The target is undecaprenyl-phosphate 4-deoxy-4-formamido-L-arabinose transferase.

Target sequence: MNKRISVVIPTYNEERYVERCLQSLVNQSVPRAEFELIVVDGGSTDRTVEIAHGYADIVMQQKSKGVGGARNDGVDAASAELIATTDADIILPGDWLARICANLAREGVVVAYGPIEPIEDKFKYLFLIGMFNKLMHVFAILRVFYFTIGSNTAFRRRAFLQVGGYSDMPAGDDYGIALKLKRKGRIIYDPYLQVWFSMRRMEKFGILRALYVWILNVAAAKRGKRPKVNYMQQTYK

Starting minibinder, 72 residues: MTPEERAEAKAAARAWLRAARAERREFRERHGVSSEEVEVDDDDDELDRFDPDDDEDQFILLVIRLELEARR

Predicted starting complex, target first:
Amino acid sequence: MNKRISVVIPTYNEERYVERCLQSLVNQSVPRAEFELIVVDGGSTDRTVEIAHGYADIVMQQKSKGVGGARNDGVDAASAELIATTDADIILPGDWLARICANLAREGVVVAYGPIEPIEDKFKYLFLIGMFNKLMHVFAILRVFYFTIGSNTAFRRRAFLQVGGYSDMPAGDDYGIALKLKRKGRIIYDPYLQVWFSMRRMEKFGILRALYVWILNVAAAKRGKRPKVNYMQQTYK
Amino acid sequence: MTPEERAEAKAAARAWLRAARAERREFRERHGVSSEEVEVDDDDDELDRFDPDDDEDQFILLVIRLELEARR
Repeated sequence: MNKRISVVIPTYNEERYVERCLQSLVNQSVPRAEFELIVVDGGSTDRTVEIAHGYADIVMQQKSKGVGGARNDGVDAASAELIATTDADIILPGDWLARICANLAREGVVVAYGPIEPIEDKFKYLFLIGMFNKLMHVFAILRVFYFTIGSNTAFRRRAFLQVGGYSDMPAGDDYGIALKLKRKGRIIYDPYLQVWFSMRRMEKFGILRALYVWILNVAAAKRGKRPKVNYMQQTYK
Repeated sequence: MTPEERAEAKAAARAWLRAARAERREFRERHGVSSEEVEVDDDDDELDRFDPDDDEDQFILLVIRLELEARR
């Protein structure tokens, strides 16, 4: 039985956050029976897997390396043609899946992505992430860079597999996958396709440092150079 | 910076923050983000970490003023 869309959620020691993520996913405007939830766990030693079994259709052990590998493993297990990726500490708006499906139904579209929003309502968080989102939007309008952050990207499964999926890169190859998929069709940035994320990792790593490293990784991938480590890899040991 | 200039800078930052928080509340209501699971902070005291004499915060102030002007 084919679902309308499959959602891939990498996890690693997220017992404090994974339940609210999965709750936001089971409360989508798209009926629960029409989508598949796939948790790809990186070897959690806390209650993450136990909690995930209460919500997900598939809870599997990650076989491939890094966060990109976890996303590839999830896509391989997926039964749907439409794939959405996110992360275990994300809150998804109730219309997240509906927007993804609408965007990917548009002629020639193979990728849809959107901005990120801090969960925390703090001045400098809102300012810095707001500036970053404006940069994402401008670059998407100009078609010069596609900041397809793995926390908030959706694509067609067949196209993704044809290009070989995420590379076995330490940073999860967020921009490299966009370059590959651009050859298969259109990439759409939807400013209302948001995810709400905790600033906890960025605050620990350094907010400006995290944004700078991410931008450098995107630029390096466009020039064919190896990306630098980002904050997600510091969490995935 | 004079005391008056500092007060005006903080007022601009507060106006920006209030507008940003209002847009976020509207988005949450319109697009189904649960307020139970989102930290909501209406306290303007967050601006006490904003120092208009600091070089980084002066850049923030410049951007904020441009954005407020664009909204008129």

All structures and outcomes here are computed, so each verdict comes from a prediction rather than an assay.

With the starting sequence as the template, the first design carries R24W and is predicted to bind far more weakly. The binder's Arg24, in helix 1, forms salt bridges with target Glu117 and Asp121, hydrogen bonds to the backbone of Pro118 and Ile119, and lies against Leu126 and Trp196. The mutant has no reliable placement on the target. A bulky, neutral indole probably cannot replace that polar network.

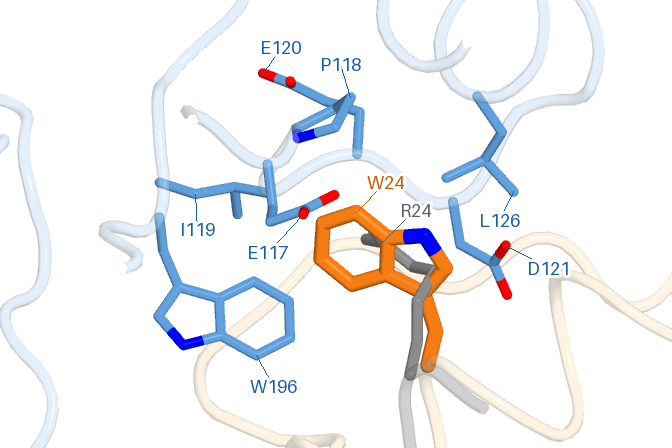
R24W, with the old side chain in gray, the new one in orange, and target residues including Glu117, Asp121 and Trp196 in blue. Here and below, any dashes link polar atoms that lie close in one sampled model; the text goes by what most predictions agree on, which may be fewer bonds.

L47V and I60A together give a design predicted to bind much more weakly. In the template, loop residue Leu47 touches target Phe123, and Ile60 in helix 2 touches target Phe123 and Phe127. Shortening both plausibly leaves those rings poorly covered, but the new complex is too uncertain to inspect, and the blame cannot be divided.

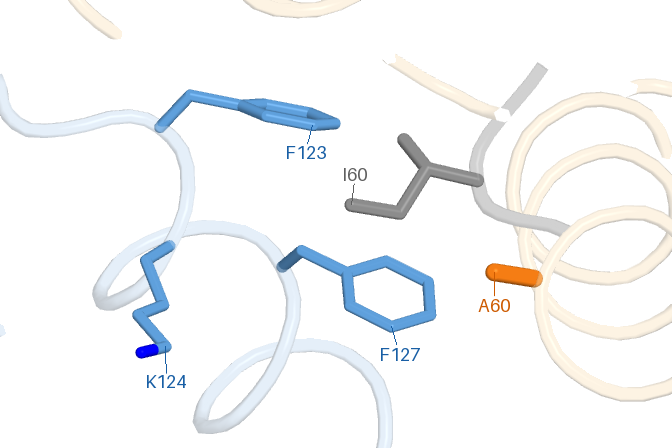
I60A beside target Phe123, Lys124 and Phe127.

For R24N with F50Y, predicted binding is again far weaker. Asparagine lacks the reach and charge that arginine brings to target Glu117 and Asp121, while tyrosine adds a hydroxyl where the binder's loop meets target Phe123. Either change could matter, and no dependable structure emerges to tell them apart.

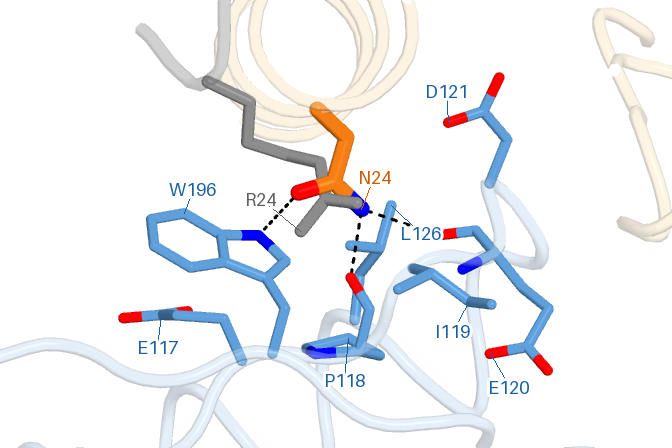
R24N near target residues Glu117 to Asp121, Leu126 and Trp196.

The design with A13L and V63T is predicted to bind more weakly. Leu13 in helix 1 still contacts target Phe123, and Thr63 in helix 2 still contacts target Phe127 and Met131, but the binder shifts. Its Arg24 loses the bonds to target Ile119 and Asp121, and its Phe27 trades target Pro93 for Ile91 and Ile119. Extra bulk at 13 or a hydroxyl on a greasy surface at 63 could be responsible.

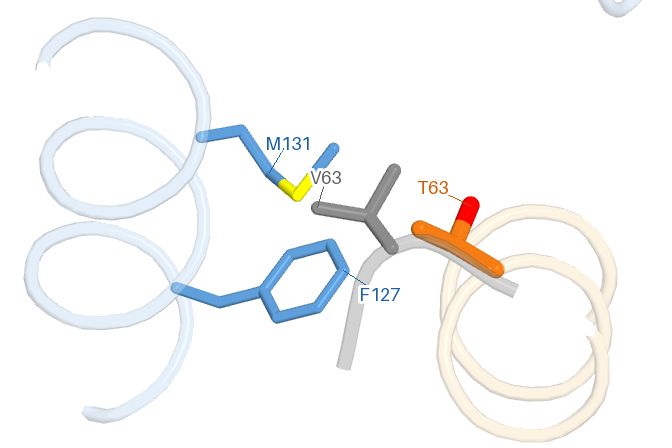
V63T with target Phe127 and Met131, the old binder overlaid on the new pose.

E37F is predicted to bind more tightly. This binder loop position already rests on target Arg20, and phenylalanine keeps that contact while also reaching Ile91. Backbone hydrogen bonds appear between binder His31 and target Asp95, and between binder Glu39 and target Asp121. The larger nonpolar surface may help seat the loop. This design becomes the template.

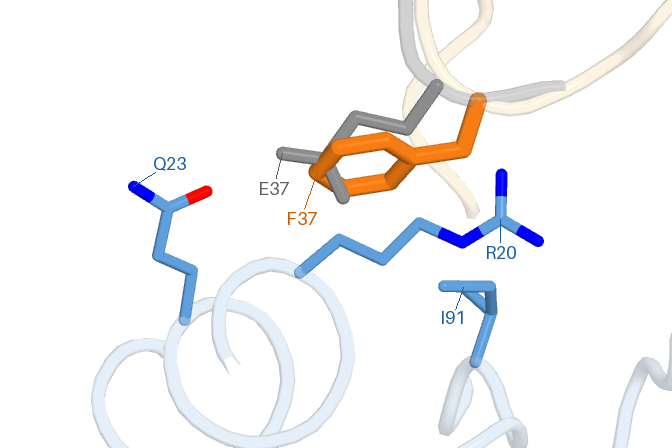
E37F alongside target Arg20, Gln23 and Ile91.

V40H leaves predicted binding about the same. Both valine and histidine at this loop position only graze target Asp121, so there seems little to gain or lose. Binder Arg21 gives up its salt bridge to that aspartate at no evident cost. The mutation is not kept.

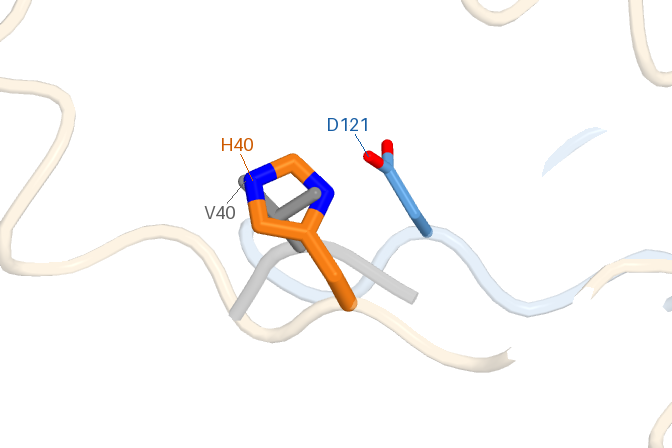
V40H next to target Asp121.

Combining E56W and F59E in helix 2 also makes little difference to predicted binding. Before, binder Glu56 pairs with target Lys124 and bonds to the backbone of Ile207 and Leu208, while binder Phe59 covers target Leu128 and Met131. Afterward, the tryptophan lies against target Tyr212, Leu216 and Lys228, and the new glutamate forms salt bridges with target Arg223 and Lys225. One set of contacts may simply offset the other. The template stays.

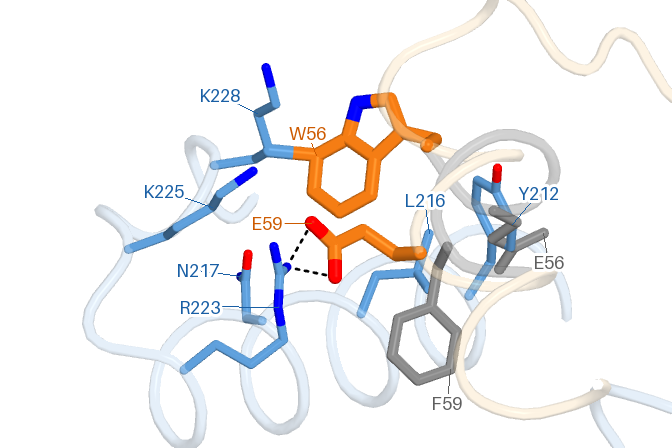
E56W and F59E with target residues including Tyr212, Leu216, Arg223 and Lys225, the old binder overlaid on the new pose.

With H31Y, the binder is predicted to bind more weakly. His31 in helix 1 makes backbone hydrogen bonds with target Gly94 and Asp95, adds another hydrogen bond to Asp95, and touches Tyr192. Tyrosine keeps only the Gly94 bond and some contact with Asp95. Its longer ring probably cannot reproduce the imidazole's fit, so histidine is retained.

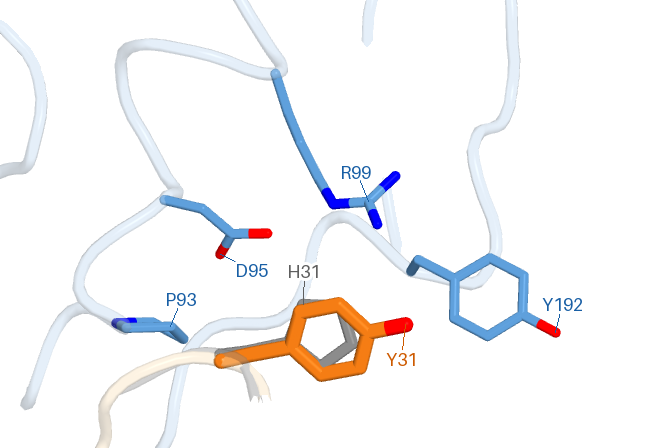
H31Y among target Pro93, Asp95, Arg99 and Tyr192.

R28V is predicted to bind about as tightly as the template and is not adopted. Arg28 in helix 1 leans on target Trp196, and valine does too, with small rearrangements around target Asp121. This suggests that the position supplies modest packing and does not need its charge.

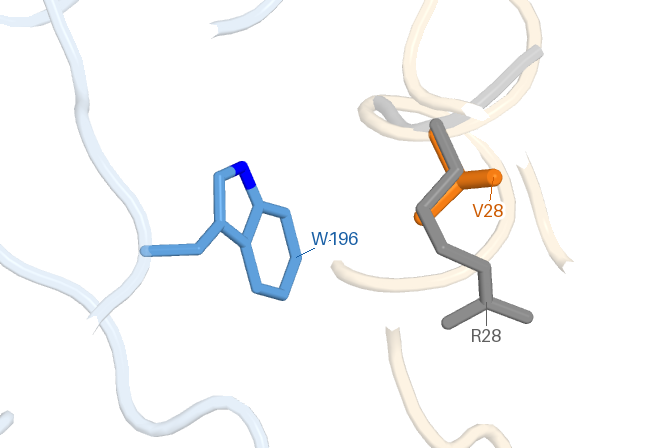
R28V against target Trp196.

E39N brings no real change in predicted binding. Loop residue Glu39 sits close to target Glu120, a like charge, and makes backbone bonds with target Ile119 and Asp121. Asparagine removes the repulsion but also loses the Glu120 contact and the Ile119 bond, so the effects may cancel. Glutamate stays.

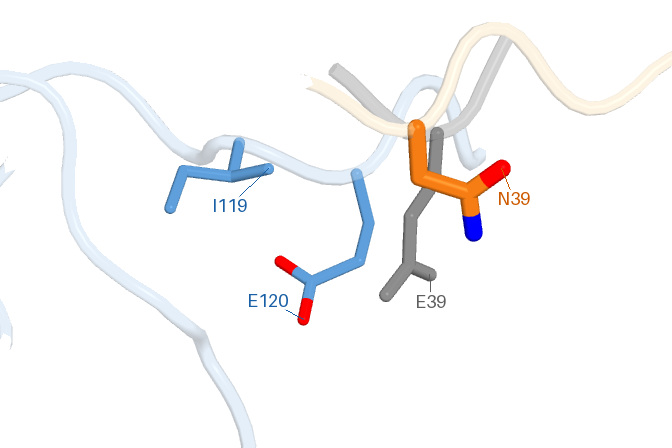
E39N beside target Ile119 and Glu120.

R28F gives a design predicted to bind more weakly. Phenylalanine still touches target Trp196, but binder Arg24 loses its salt bridges to target Glu117 and Asp121, and binder Glu39 loses its backbone bond to the latter. Since valine is tolerated here, the likely problem is a rigid ring disturbing its neighbors rather than the missing charge.

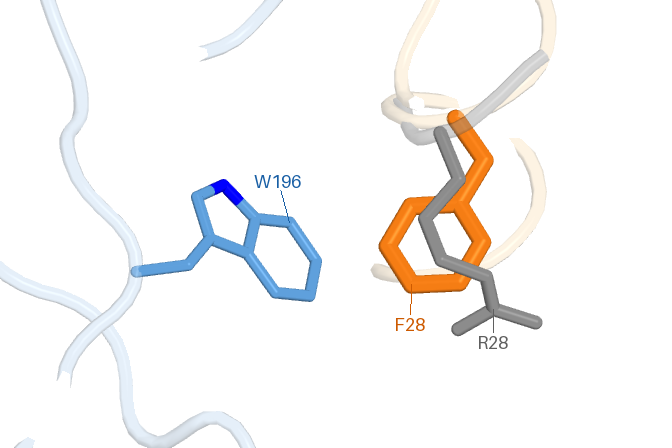
R28F against target Trp196.

The charge reversal R24E is predicted to bind far more weakly. Glutamate finds hydrogen bonds to target Gln194 and Trp196, but it forfeits arginine's salt bridges and places a negative charge near target Glu117. Binder Arg28 takes over the bonds to the backbone of target Pro118 and Ile119, which apparently does not compensate.

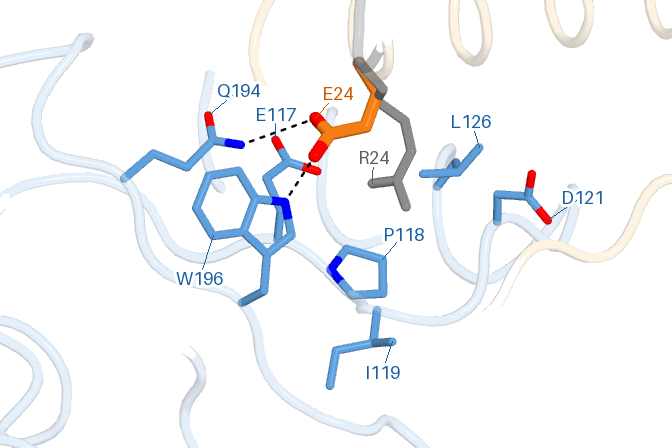
R24E with target residues including Glu117, Asp121, Gln194 and Trp196.

Predicted binding holds steady with F50V. The binder's Phe50 touches target Phe123, whereas valine makes no lasting contact with the target. That contact appears dispensable, perhaps because several other binder side chains surround the same ring. The template is unchanged.

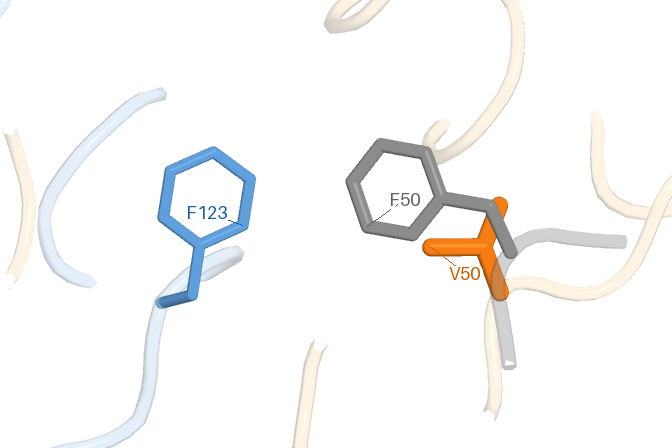
F50V near target Phe123.

E39M is likewise predicted to bind about as well as the template and is left out. Methionine keeps the contact with target Glu120 without the like charge, but the backbone bonds to target Ile119 and Asp121 disappear. As with asparagine, removing this negative charge brings no net benefit.

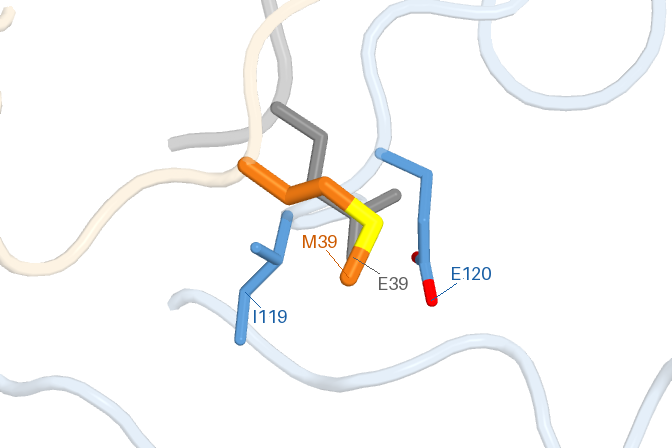
E39M beside target Ile119 and Glu120.

Pairing R24E with D41G yields a design predicted to bind much more weakly. Binder Glu24 again faces target Glu117, and binder His31 and Gly32 lose backbone bonds to target Asp95 and Gly94, respectively. Loop position 41 hardly reaches the target as either aspartate or glycine. R24E alone causes a large drop, and D41G does not rescue it.

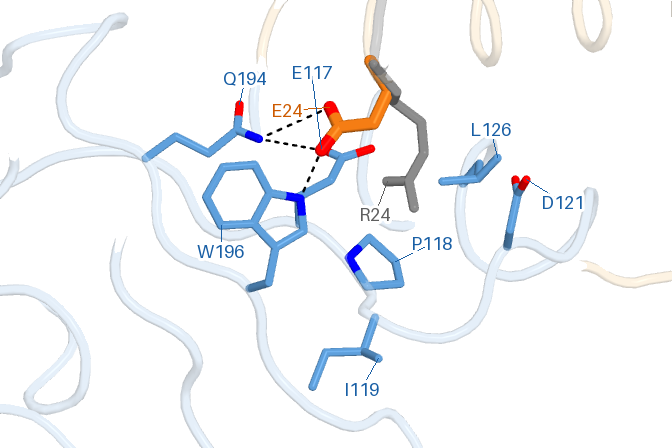
R24E amid target residues including Glu117, Pro118, Ile119 and Trp196.

F50E together with D57F is predicted to bind more tightly. Binder position 50 lets go of target Phe123, while position 57 in helix 2 exchanges a salt bridge with target Lys124 for contact with that same phenylalanine. Binder Arg24 also settles against target Glu117. A ring held on a helix may cover Phe123 better than one on a loop, though neither mutation is tested alone. Both join E37F in the template.

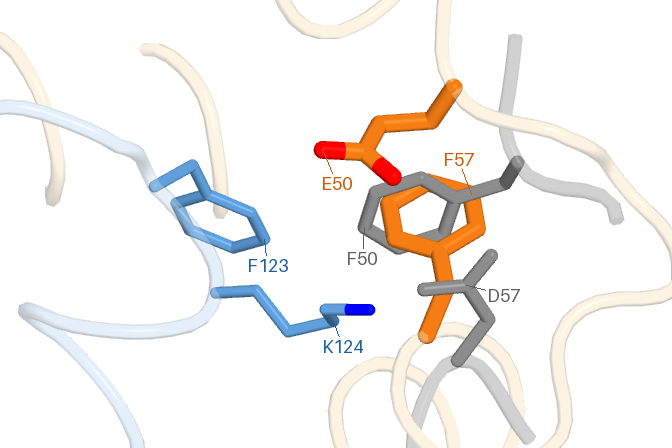
D57F and F50E with target Phe123 and Lys124.

A design carrying R24I and H31K is predicted to bind far more weakly. Binder Ile24 keeps only the contact with target Leu126. Binder Lys31 forms a salt bridge with target Asp95, but it loses histidine's backbone bonds to Gly94 and Asp95 and approaches the target's positive Arg99. The drop fits the other results at position 24, although the lysine may contribute.

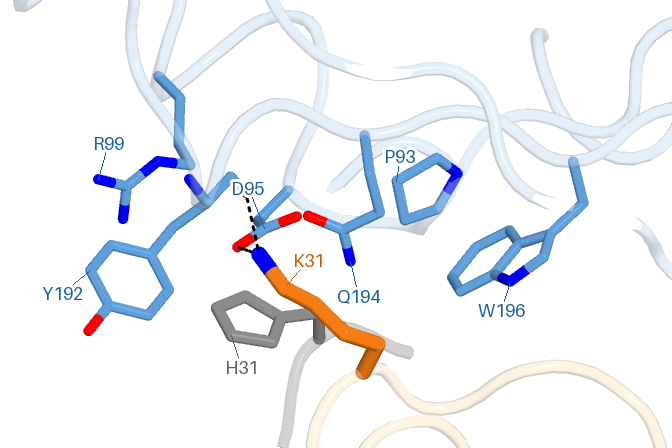
H31K among target residues including Pro93, Asp95, Arg99 and Tyr192.

D41R is predicted to bind more tightly and is kept. In the current template, this loop residue touches target Asp121 and hydrogen bonds to it through its own backbone. Arginine does the same, and binder Glu39 gains contact with that aspartate, so the contacts alone explain little. A plausible reason is that a positive charge suits the target's acidic Glu120 and Asp121 better than a negative one.

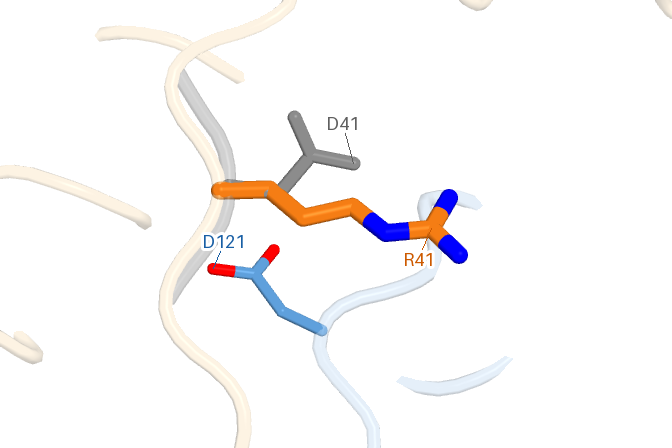
D41R next to target Asp121.

The best design overall carries E37F, D41R, F50E and D57F. It has a confidently modelled interface and is predicted to bind far more tightly than the start.

Its sequence: MTPEERAEAKAAARAWLRAARAERREFRERHGVSSEFVEVRDDDDELDREDPDDDEFQFILLVIRLELEARR

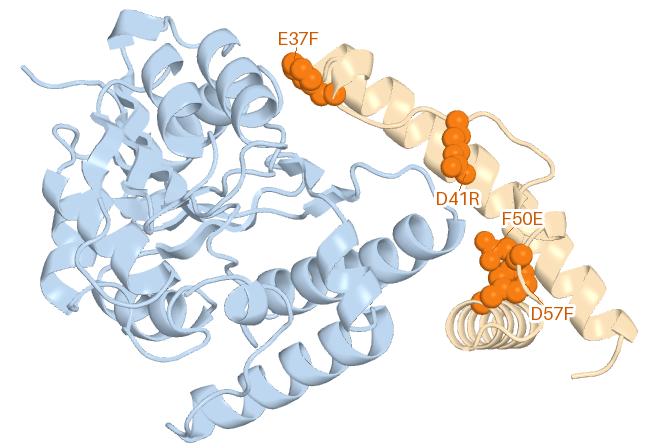
The whole final complex, with the target in pale blue, the binder in pale orange, and side chains that differ from the start as orange spheres.

For this target, the predictions favor an arginine at binder position 24 above all. It pairs with target Glu117 and Asp121 and bonds to the backbone between them, and every design that replaces it is predicted to bind far more weakly. Arginine is also preferred to aspartate at binder position 41, beside the same acidic stretch. Histidine suits position 31, against target Gly94, Asp95 and Tyr192, and phenylalanine suits position 37, against target Arg20, Gln23 and Ile91.

The models also favor nonpolar cover for the target's exposed hydrophobic residues. Binder Ala13, Trp16, Leu17, Leu47, Phe57, Phe59, Ile60, Val63 and Ile64 surround the target helix bearing Phe123, Phe127 and Met131, while binder Phe27, Val33 and Val38 gather around target Trp196. Many of these are never varied, so their importance is inferred from the structure.

The changes to avoid, going by the predictions, are replacing Arg24, putting phenylalanine at 28 or tyrosine at 31, and the pairs L47V with I60A and A13L with V63T. Binder positions 39, 40 and 50 tolerate the substitutions tried, as do 56 and 59 when changed together, and position 28 accepts a small nonpolar side chain.